Researcher: The antibody Fv covers a largely hydrophobic surface of strands and adjoining loops on the sporulation protein YqfC from Anaerofustis.

The target, possibly one domain of the protein: MKNFINDTKEKLTKSLQLPEEILLEKLNIEIMGNEKMNIINHKGIIFYSPENIRINTSSGLLSINGKDLLLSTLISEELIIEGQITSIEYII

The starting design: VH: EVQLVESGGGLVKPGGSLKLSCAASGFTFEDYNMSWVRQTPEKRLEWVAMIIFYEDETYYPDSVKGRFTISRDNAKNTLYLQMSSLRSEDTAMYYCARQSWSLAFDYWGQGTLVTVSA VL: DIQMTQSPASQSASLGESVTITCLASQTVPILLAWYQQKPGKSPQLLIYAASNLADGVPSRFSGSGSGTKFSFKISSLQAEDFVSYYCQQIYGFPYTFGGGTKLEIK

Predicted starting complex, target first:
């Protein structure tokens, strides 16, 4: 069920929430400082390294850059990234 | 159903070259990272190459870097491994593997045997 | 490179028993560890991803646990088809590396 392709050129931080009629299963991203990031309703992890994590989402491919990044939680459609996050952007 | 079918294995002398192919079906091939994994006669599993699905990014262990090249043709749903400067320690069963979106390798082909001997 | 030390290399057990296989990583790999089953003459098949999550279609008698450097794989209530080989793999750092394998034999 984690099947998606969506190319986007926009930074995630400018994303708007979708209209209420499609809010179910919406991508939800919570960022706590530059150290922790909780992502709900992602569509799967494409690539992992301590410096870069790429995640497929309904809004596009999400690239998270940083140092000492790790996946501390992966349950259902929730994942938590910890480490030193330096940038977050969509990839084309 | 997902299927991966390797071909191109055979007997080759040290210093020789081979090109392996992996025909993929039953899934949208262009949406997945793909890898080659080999199993030696001693039954050790060794990852030998990966290609990222939407870019030319490729990754190799030092043991094969510079000698092996992974590539893909999305129009033909085919993964390739070009092997050169082959050594006896490259003798193995070579598997084509799909990397799932949970990062583990969720589908493997049946393998193609590469034997490197004088 | 991250070395994966898998133990035991072989294990004998009887039908209905439980067994535990261990993988130790030479450095931390948080939760990015997978377990595979390989039947004789066949390719590996994914059982567990992210240390503890069962792959689709895998019976619940299989389980995985651990994080960081020590990981365990358990088969409860062994069945005849379970007496095959098992491998762990870390997918945290390049190069991805496998444990040496465990062959499970019927006693």
């Amino acid at each position: 069920m984690k099947n998606f392709i969506n190319d986007t050129k926009e930074k995630l931080t400018k994303s708007l929430q979708l209209p209420e009629e499609i809010l179910l299963e919406k991508l939800n991203i919570e960022i706590m400082g530059n150290e922790k990031m909780n992502i709900i309703n992602h569509k799967g992890i494409i690539f992992y390294s301590p410096e870069n994590i790429r995640i497929n989402t309904s809004s596009g491919l999400l690239s998270i850059n940083g140092k000492d990044l790790l996946l501390s939680t992966l349950i259902s459609e929730e994942l938590i990234i910890e480490g030193q996050i330096t940038s977050i952007e969509y990839i084309i | 159903e997902v299927q991966l079918v390797e071909s191109g294995g055979g007997l080759v002398k040290p210093g020789g070259s081979l090109k392996l192919s992996c025909a993929a079906s039953g899934f949208t091939f262009e949406d997945y990272n793909m890898s080659w994994v080999r199993q030696t006669p001693e039954k050790r599993l060794e990852w030998v190459a990966m290609i990222i699905f939407y870019e030319d990014e490729t990754y190799y262990p030092d043991s094969v870097k510079g000698r092996f090249t992974i590539s893909r043709d999305n129009a033909k749903n085919t993964l390739y491994l070009q092997m050169s400067s082959l050594r006896s320690e490259d003798t193995a069963m070579y598997y084509c593997a799909r990397q799932s979106w949970s990062l583990a390798f969720d589908y493997w082909g049946q393998g193609t045997l590469v034997t490197v001997s004088a | 490179d991250i070395q994966m030390t898998q133990s035991p290399a072989s294990q004998s057990a009887s039908l209905g028993e439980s067994v535990t296989i261990t993988c130790l990583a030479s450095q931390t790999v948080p939760i990015l560890l997978a377990w595979y089953q390989q039947k004789p003459g066949k390719s590996p098949q994914l059982l567990i991803y992210a240390a503890s999550n069962l792959a689709d279609g895998v019976p619940s008698r299989f389980s995985g646990s651990g994080s960081g450097t020590k990981f365990s794989f358990k088969i409860s209530s062994l069945q005849a088809e379970d007496f095959v080989s098992y491998y762990c793999q870390q997918i945290y750092g390049f190069p991805y590396t496998f444990g040496g394998g465990t062959k499970l034999e019927i006693k």

Modeller: Every structure and outcome here is computed, and none has been checked by experiment. Binder residues carry HC or LC for the heavy or light chain, numbered sequentially along each. Unlabelled residues are the target's.

Researcher: What does LC I91F do, in CDR-L3?

Modeller: It scores level with the starting design and is not kept. Ile and Phe both only graze the target's Tyr48, so the ring seems to add nothing.

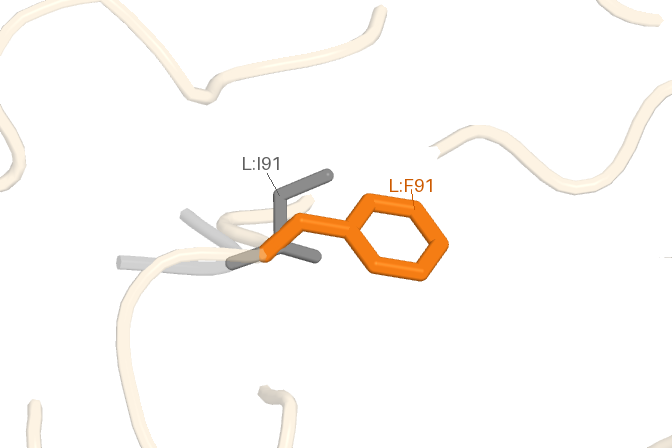
LC I91F, with no target residue near enough to draw; close-ups show old side chains gray, new ones orange and target residues blue. The close-ups each come from a single predicted structure, whose polar contacts are dashed; a bond that most other predictions lack is treated as absent in the text.

Researcher: And HC Y54D + LC Y92F, in CDR-H2 and CDR-L3?

Modeller: The pair scores above the start and is carried forward. HC Tyr54 hydrogen-bonds to Arg54 and rests against Leu61 and Ile91, whereas Asp finds no steady partner. LC Phe92 lies against Tyr48 as Tyr does. HC Met50 and HC Leu103 leave Phe47, but HC Trp101 gains His42, Leu74 and Ile75. That wider seat may explain the improvement, though neither change can be credited alone.

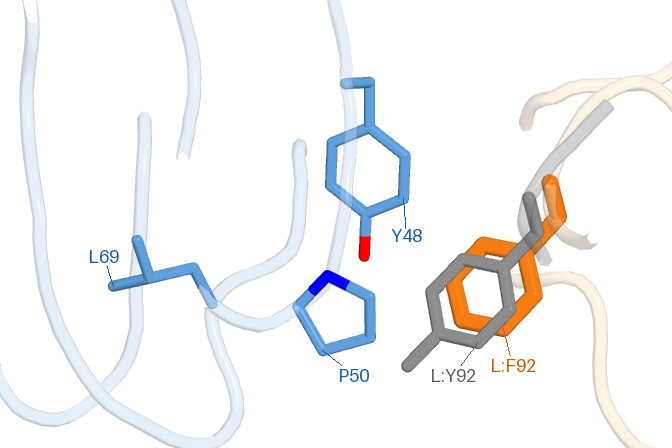
LC Y92F beside the target's Tyr48, Pro50 and Leu69.

Researcher: What about LC L32F, in CDR-L1?

Modeller: It scores far below the best design so far and is dropped. LC Leu32 fits against Tyr48 and Leu71, and with Phe the binder cannot be placed reliably. A rigid ring is probably too bulky here.

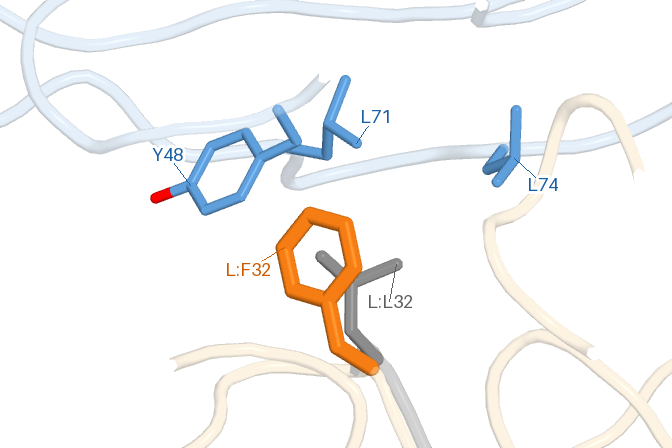
LC L32F laid onto the earlier pose, with the target's Tyr48, Leu71 and Leu74.

Researcher: How does HC F53K + HC L103K fare, in CDR-H2 and CDR-H3?

Modeller: It is predicted to be severely damaging, so both are discarded. HC Phe53 covers Ile46 and HC Leu103 covers Ile45, while the lysine version yields no trustworthy pose. Burying charge against isoleucines is a likely cost, at either position or both.

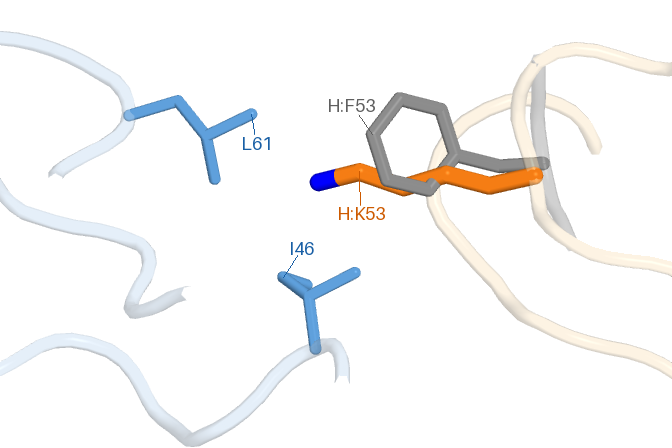
HC F53K laid onto the earlier pose, with the target's Ile46 and Leu61.

Researcher: Take HC I52L + LC Y96W, in CDR-H2 and CDR-L3.

Modeller: This design comes out ahead in the prediction and becomes the best so far. HC Ile52 sits against Phe47, while Leu only brushes Ile46, Phe47 and Arg54. Neither Tyr nor Trp at LC 96 holds a steady target contact. The contacts don't explain the gain.

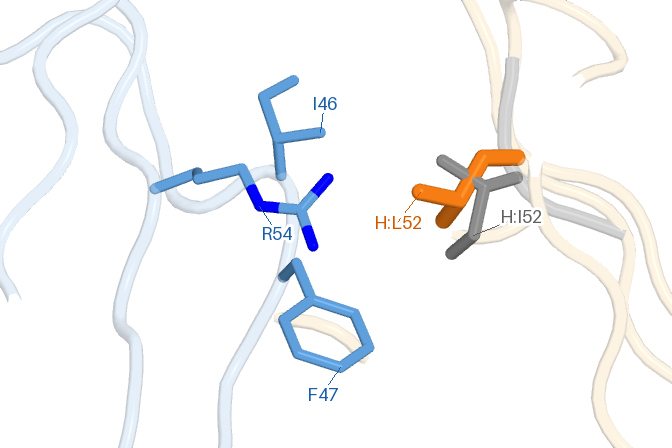
HC I52L near the target's Ile46, Phe47 and Arg54.

Researcher: And HC Y59H + HC Q99E, in CDR-H2 and CDR-H3?

Modeller: The calculation disfavors them, and neither stays. HC Tyr59 lies against Phe47, a contact the smaller, more polar His loses. At HC 99, Glu grazes Ile46 as Gln does, but brings a charge near it. HC Leu52 picks up Phe47, yet HC Trp101 lets go of His42, Leu74 and Ile75. Either change could be responsible.

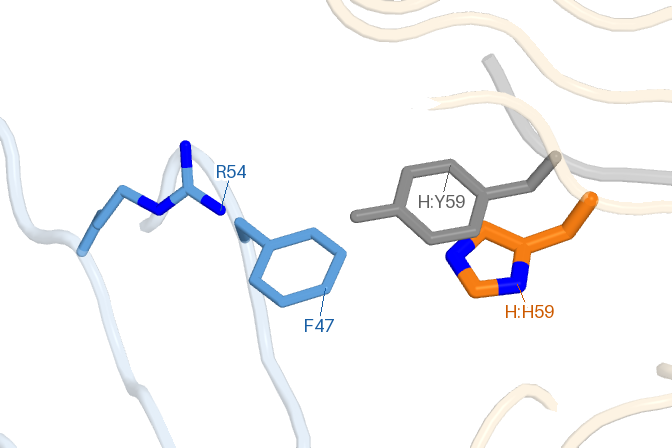
HC Y59H with the target's Phe47 and Arg54.

Researcher: What does HC E55N do, in CDR-H2?

Modeller: It is computed to be favorable and is kept. Glu has no steady target contact, and Asn only skims Arg54. Around it, HC Asp54 takes over the salt bridge to Arg54 from HC Glu57 and meets Ile46, while HC Leu52 settles against Phe47. Removing a charge from this acidic loop may let it seat better.

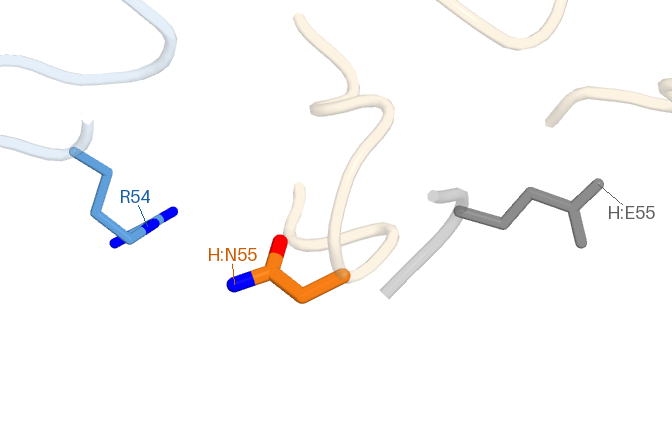
HC E55N near the target's Arg54, with the old binder laid onto the new pose.

Researcher: And HC Q99G, in CDR-H3?

Modeller: That scores above the best design so far and replaces it. Gln's faint touch on Ile46 disappears, and HC Glu57 regains its salt bridge to Arg54. The benefit looks indirect, perhaps from clearing a long polar side chain away from a hydrophobic spot.

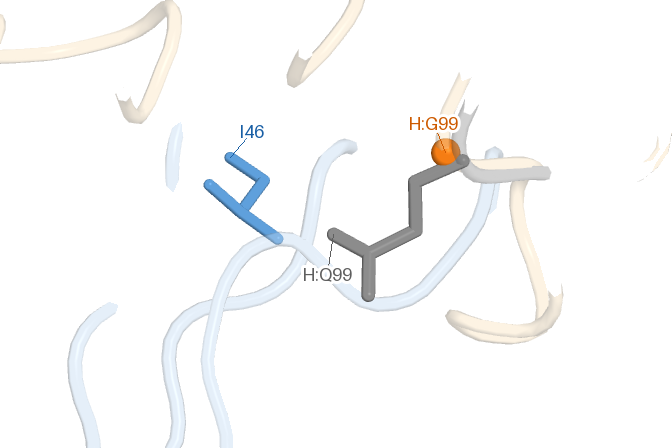
HC Q99G near the target's Ile46.

Researcher: What about HC S100Y + LC F92Y, in CDR-H3 and CDR-L3?

Modeller: The design falls far behind in the prediction and is set aside. HC Ser100 lightly touches Ile45, whereas Tyr has no steady contact. LC 92 stays against Tyr48 with either ring, and LC Ile31 loses Ser72. These small shifts don't account for so large a drop. Phe at LC 92 is on the better side of both its comparisons, but never changes alone.

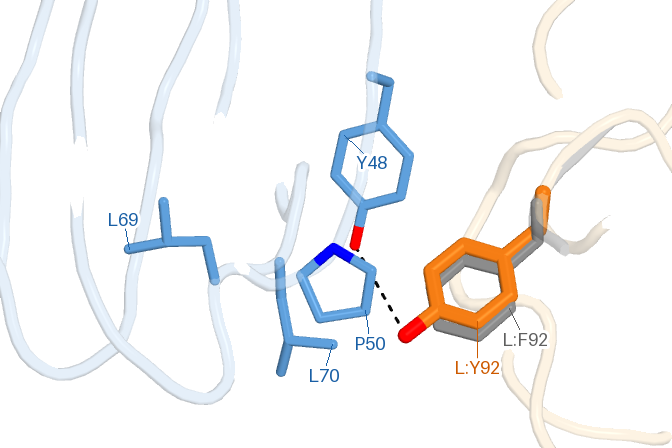
LC F92Y among the target's Tyr48, Pro50, Leu69 and Leu70.

Researcher: How about LC P30G, in CDR-L1?

Modeller: It is predicted to be advantageous and is carried forward. Pro rests on Leu70, Gly hardly reaches it, and LC Ile31 loses Ser72. Lighter contact doesn't explain a gain, though freeing the backbone from proline's ring might help the loop fit.

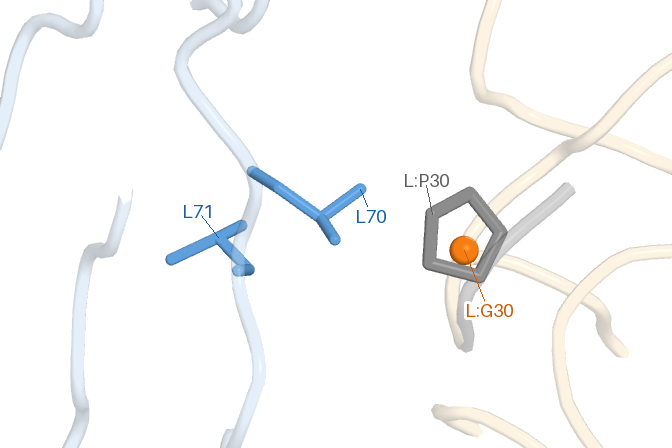
LC P30G beside the target's Leu70 and Leu71.

Researcher: And HC D54E, in CDR-H2?

Modeller: It is predicted to be tolerated, with no gain, so Asp stays. Asp touches Ile46 and pairs with Arg54, while the longer Glu lies against Leu61 instead. That salt bridge seems dispensable, perhaps because HC Glu57 also pairs with the arginine.

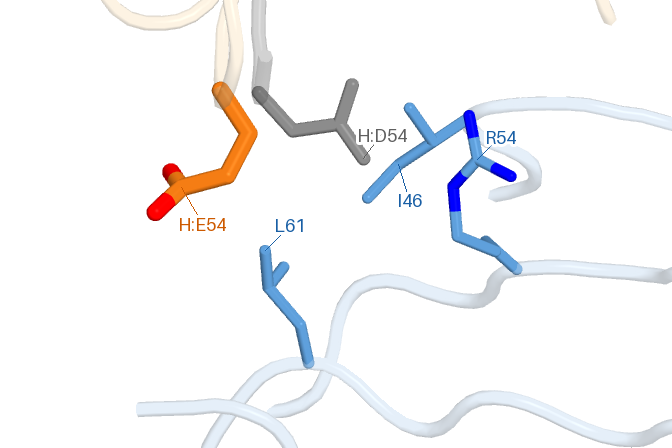
HC D54E with the target's Ile46, Arg54 and Leu61.

Researcher: What does HC N55K + LC L32Y do, in CDR-H2 and CDR-L1?

Modeller: The calculation strongly disfavors it, and it is dropped. Where Asn skims Arg54, Lys presses a like charge against it. LC Tyr32 keeps Leu's contacts with Tyr48 and Leu71, adding Leu70 and a hydrogen bond to the Leu71 backbone, but LC Ile31 loses Leu71. Repulsion and crowding are both plausible, and crowding would fit the result with Phe at LC 32.

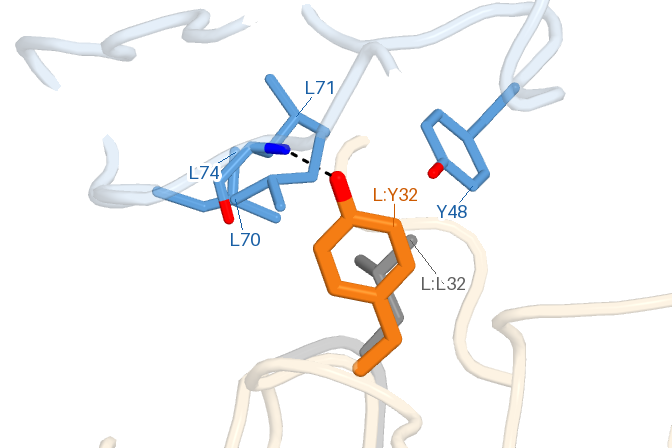
LC L32Y against the target's Tyr48, Leu70, Leu71 and Leu74.

Researcher: And HC L52V, in CDR-H2?

Modeller: It scores about even with the best design so far, and Leu remains. Leu reaches Phe47, while the shorter Val only brushes it, along with Ile46 and Arg54. Close packing here appears to matter little.

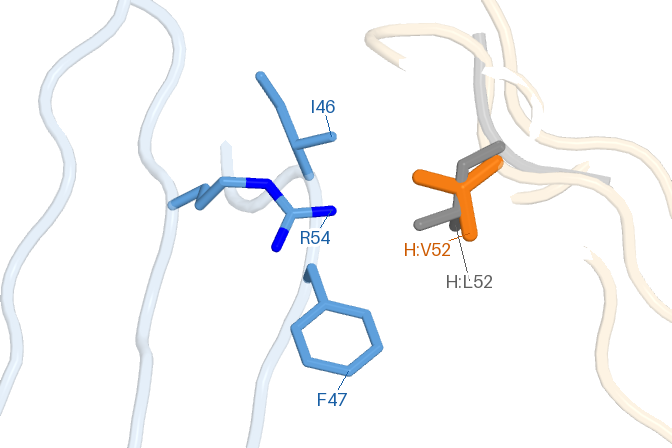
HC L52V near the target's Ile46, Phe47 and Arg54.

Researcher: Take HC F53G + LC A50L, in CDR-H2 and CDR-L2.

Modeller: Together they are computed to be highly unfavorable and are not kept. Gly gives up the Phe ring's contact with Ile46. LC Ala50 fits against Leu74, but the larger Leu does not hold that contact. HC Asp54 also loses Ile46 and HC Trp101 loses His42 and Leu74, although HC Leu103 gains Phe47. A cavity, an overfilled spot or both could be the cause.

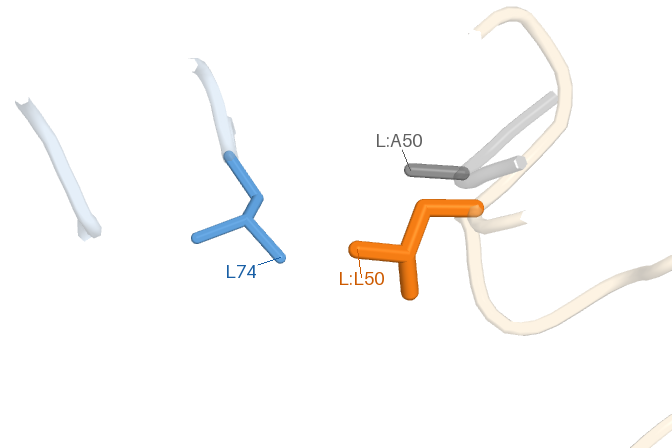
LC A50L beside the target's Leu74.

Researcher: What about HC W101Y + LC I31N, in CDR-H3 and CDR-L1?

Modeller: This scores far below the best design so far and is discarded. HC Trp101 spans His42, Gly44, Leu74, Ile75 and Ser76. Tyr keeps the backbone hydrogen bond to Ile45 but covers only Gly44 and Ile46. LC Ile31 lies on Leu71 and Thr73, whereas polar Asn just grazes Leu74. HC Asp54 loses Ile46 too. Both changes appear to sacrifice hydrophobic coverage.

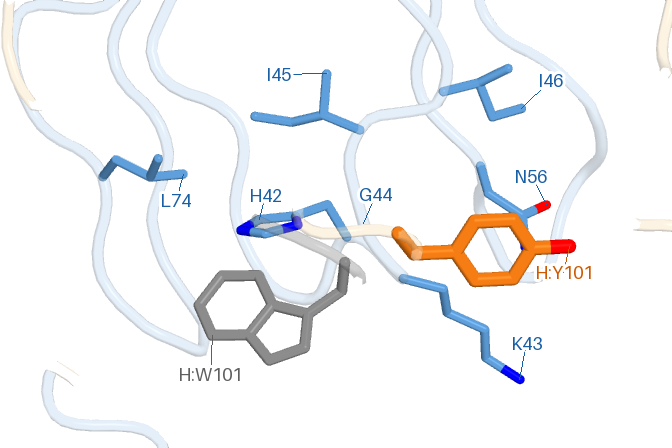
HC W101Y with target residues including His42, Gly44, Ile45, Ile46 and Leu74.

Researcher: And HC W101L + LC I31L, at the same positions?

Modeller: That also comes out far behind, so Trp and Ile stay. HC Leu101 retains the backbone bond to Ile45 but covers only Gly44. LC Leu31 keeps Thr73 and trades Leu71 for Ser72. With this milder change at LC 31, losing the broad indole is the likelier cause, though it is never isolated.

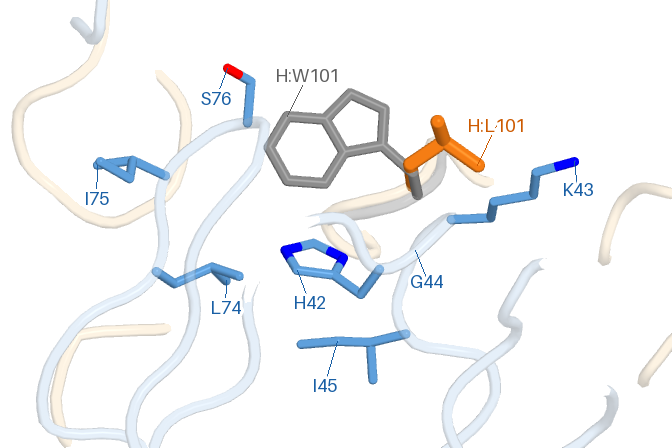
HC W101L with target residues including His42, Gly44, Ile45, Leu74 and Ile75.

Researcher: Which design is best overall?

Modeller: The one carrying HC I52L + HC Y54D + HC E55N + HC Q99G and LC P30G + LC Y92F + LC Y96W. It scores far above the start, with a confidently predicted interface.

Its sequence: VH: EVQLVESGGGLVKPGGSLKLSCAASGFTFEDYNMSWVRQTPEKRLEWVAMILFDNDETYYPDSVKGRFTISRDNAKNTLYLQMSSLRSEDTAMYYCARGSWSLAFDYWGQGTLVTVSA VL: DIQMTQSPASQSASLGESVTITCLASQTVGILLAWYQQKPGKSPQLLIYAASNLADGVPSRFSGSGSGTKFSFKISSLQAEDFVSYYCQQIFGFPWTFGGGTKLEIK

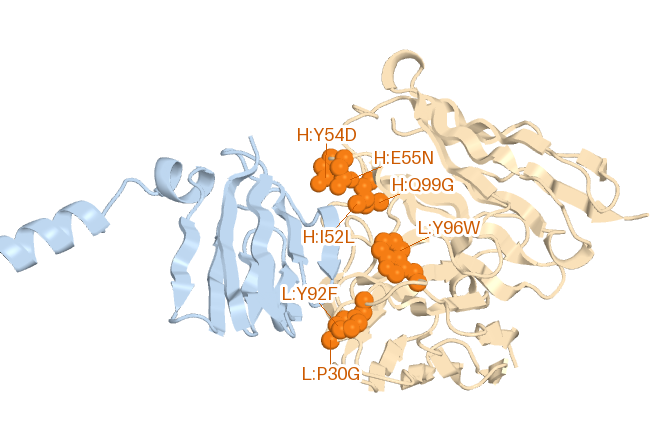
The final complex, with the target pale blue, the binder pale orange and side chains that differ from the start as orange spheres.

Researcher: What does this target want from a binder?

Modeller: The predictions favor hydrophobic cover anchored by backbone hydrogen bonds. HC Trp101 bridges the His42 loop and the Leu74 region while bonding to the Ile45 backbone, and HC Asn33 and LC Asn53 bond to the backbones of Ile46 and Leu74. Aromatic rings at HC 53, HC 59, LC 92 and LC 94 cover Ile46, Phe47 and Tyr48. Aliphatic side chains suit HC 103, LC 31 and LC 32, with small Ala at LC 50.

Near Arg54, the predictions favor acids at HC 54 and HC 57 with neutral Asn at HC 55. Gly is preferred at HC 99 and LC 30, even at the cost of contact.

The clearest thing to avoid is an aromatic ring at LC 32. Designs also fare badly when they shrink HC Trp101, remove HC Phe53, enlarge HC Ser100 or LC Ala50, or put lysine by the isoleucines or Arg54, though each of those warnings rests on paired changes.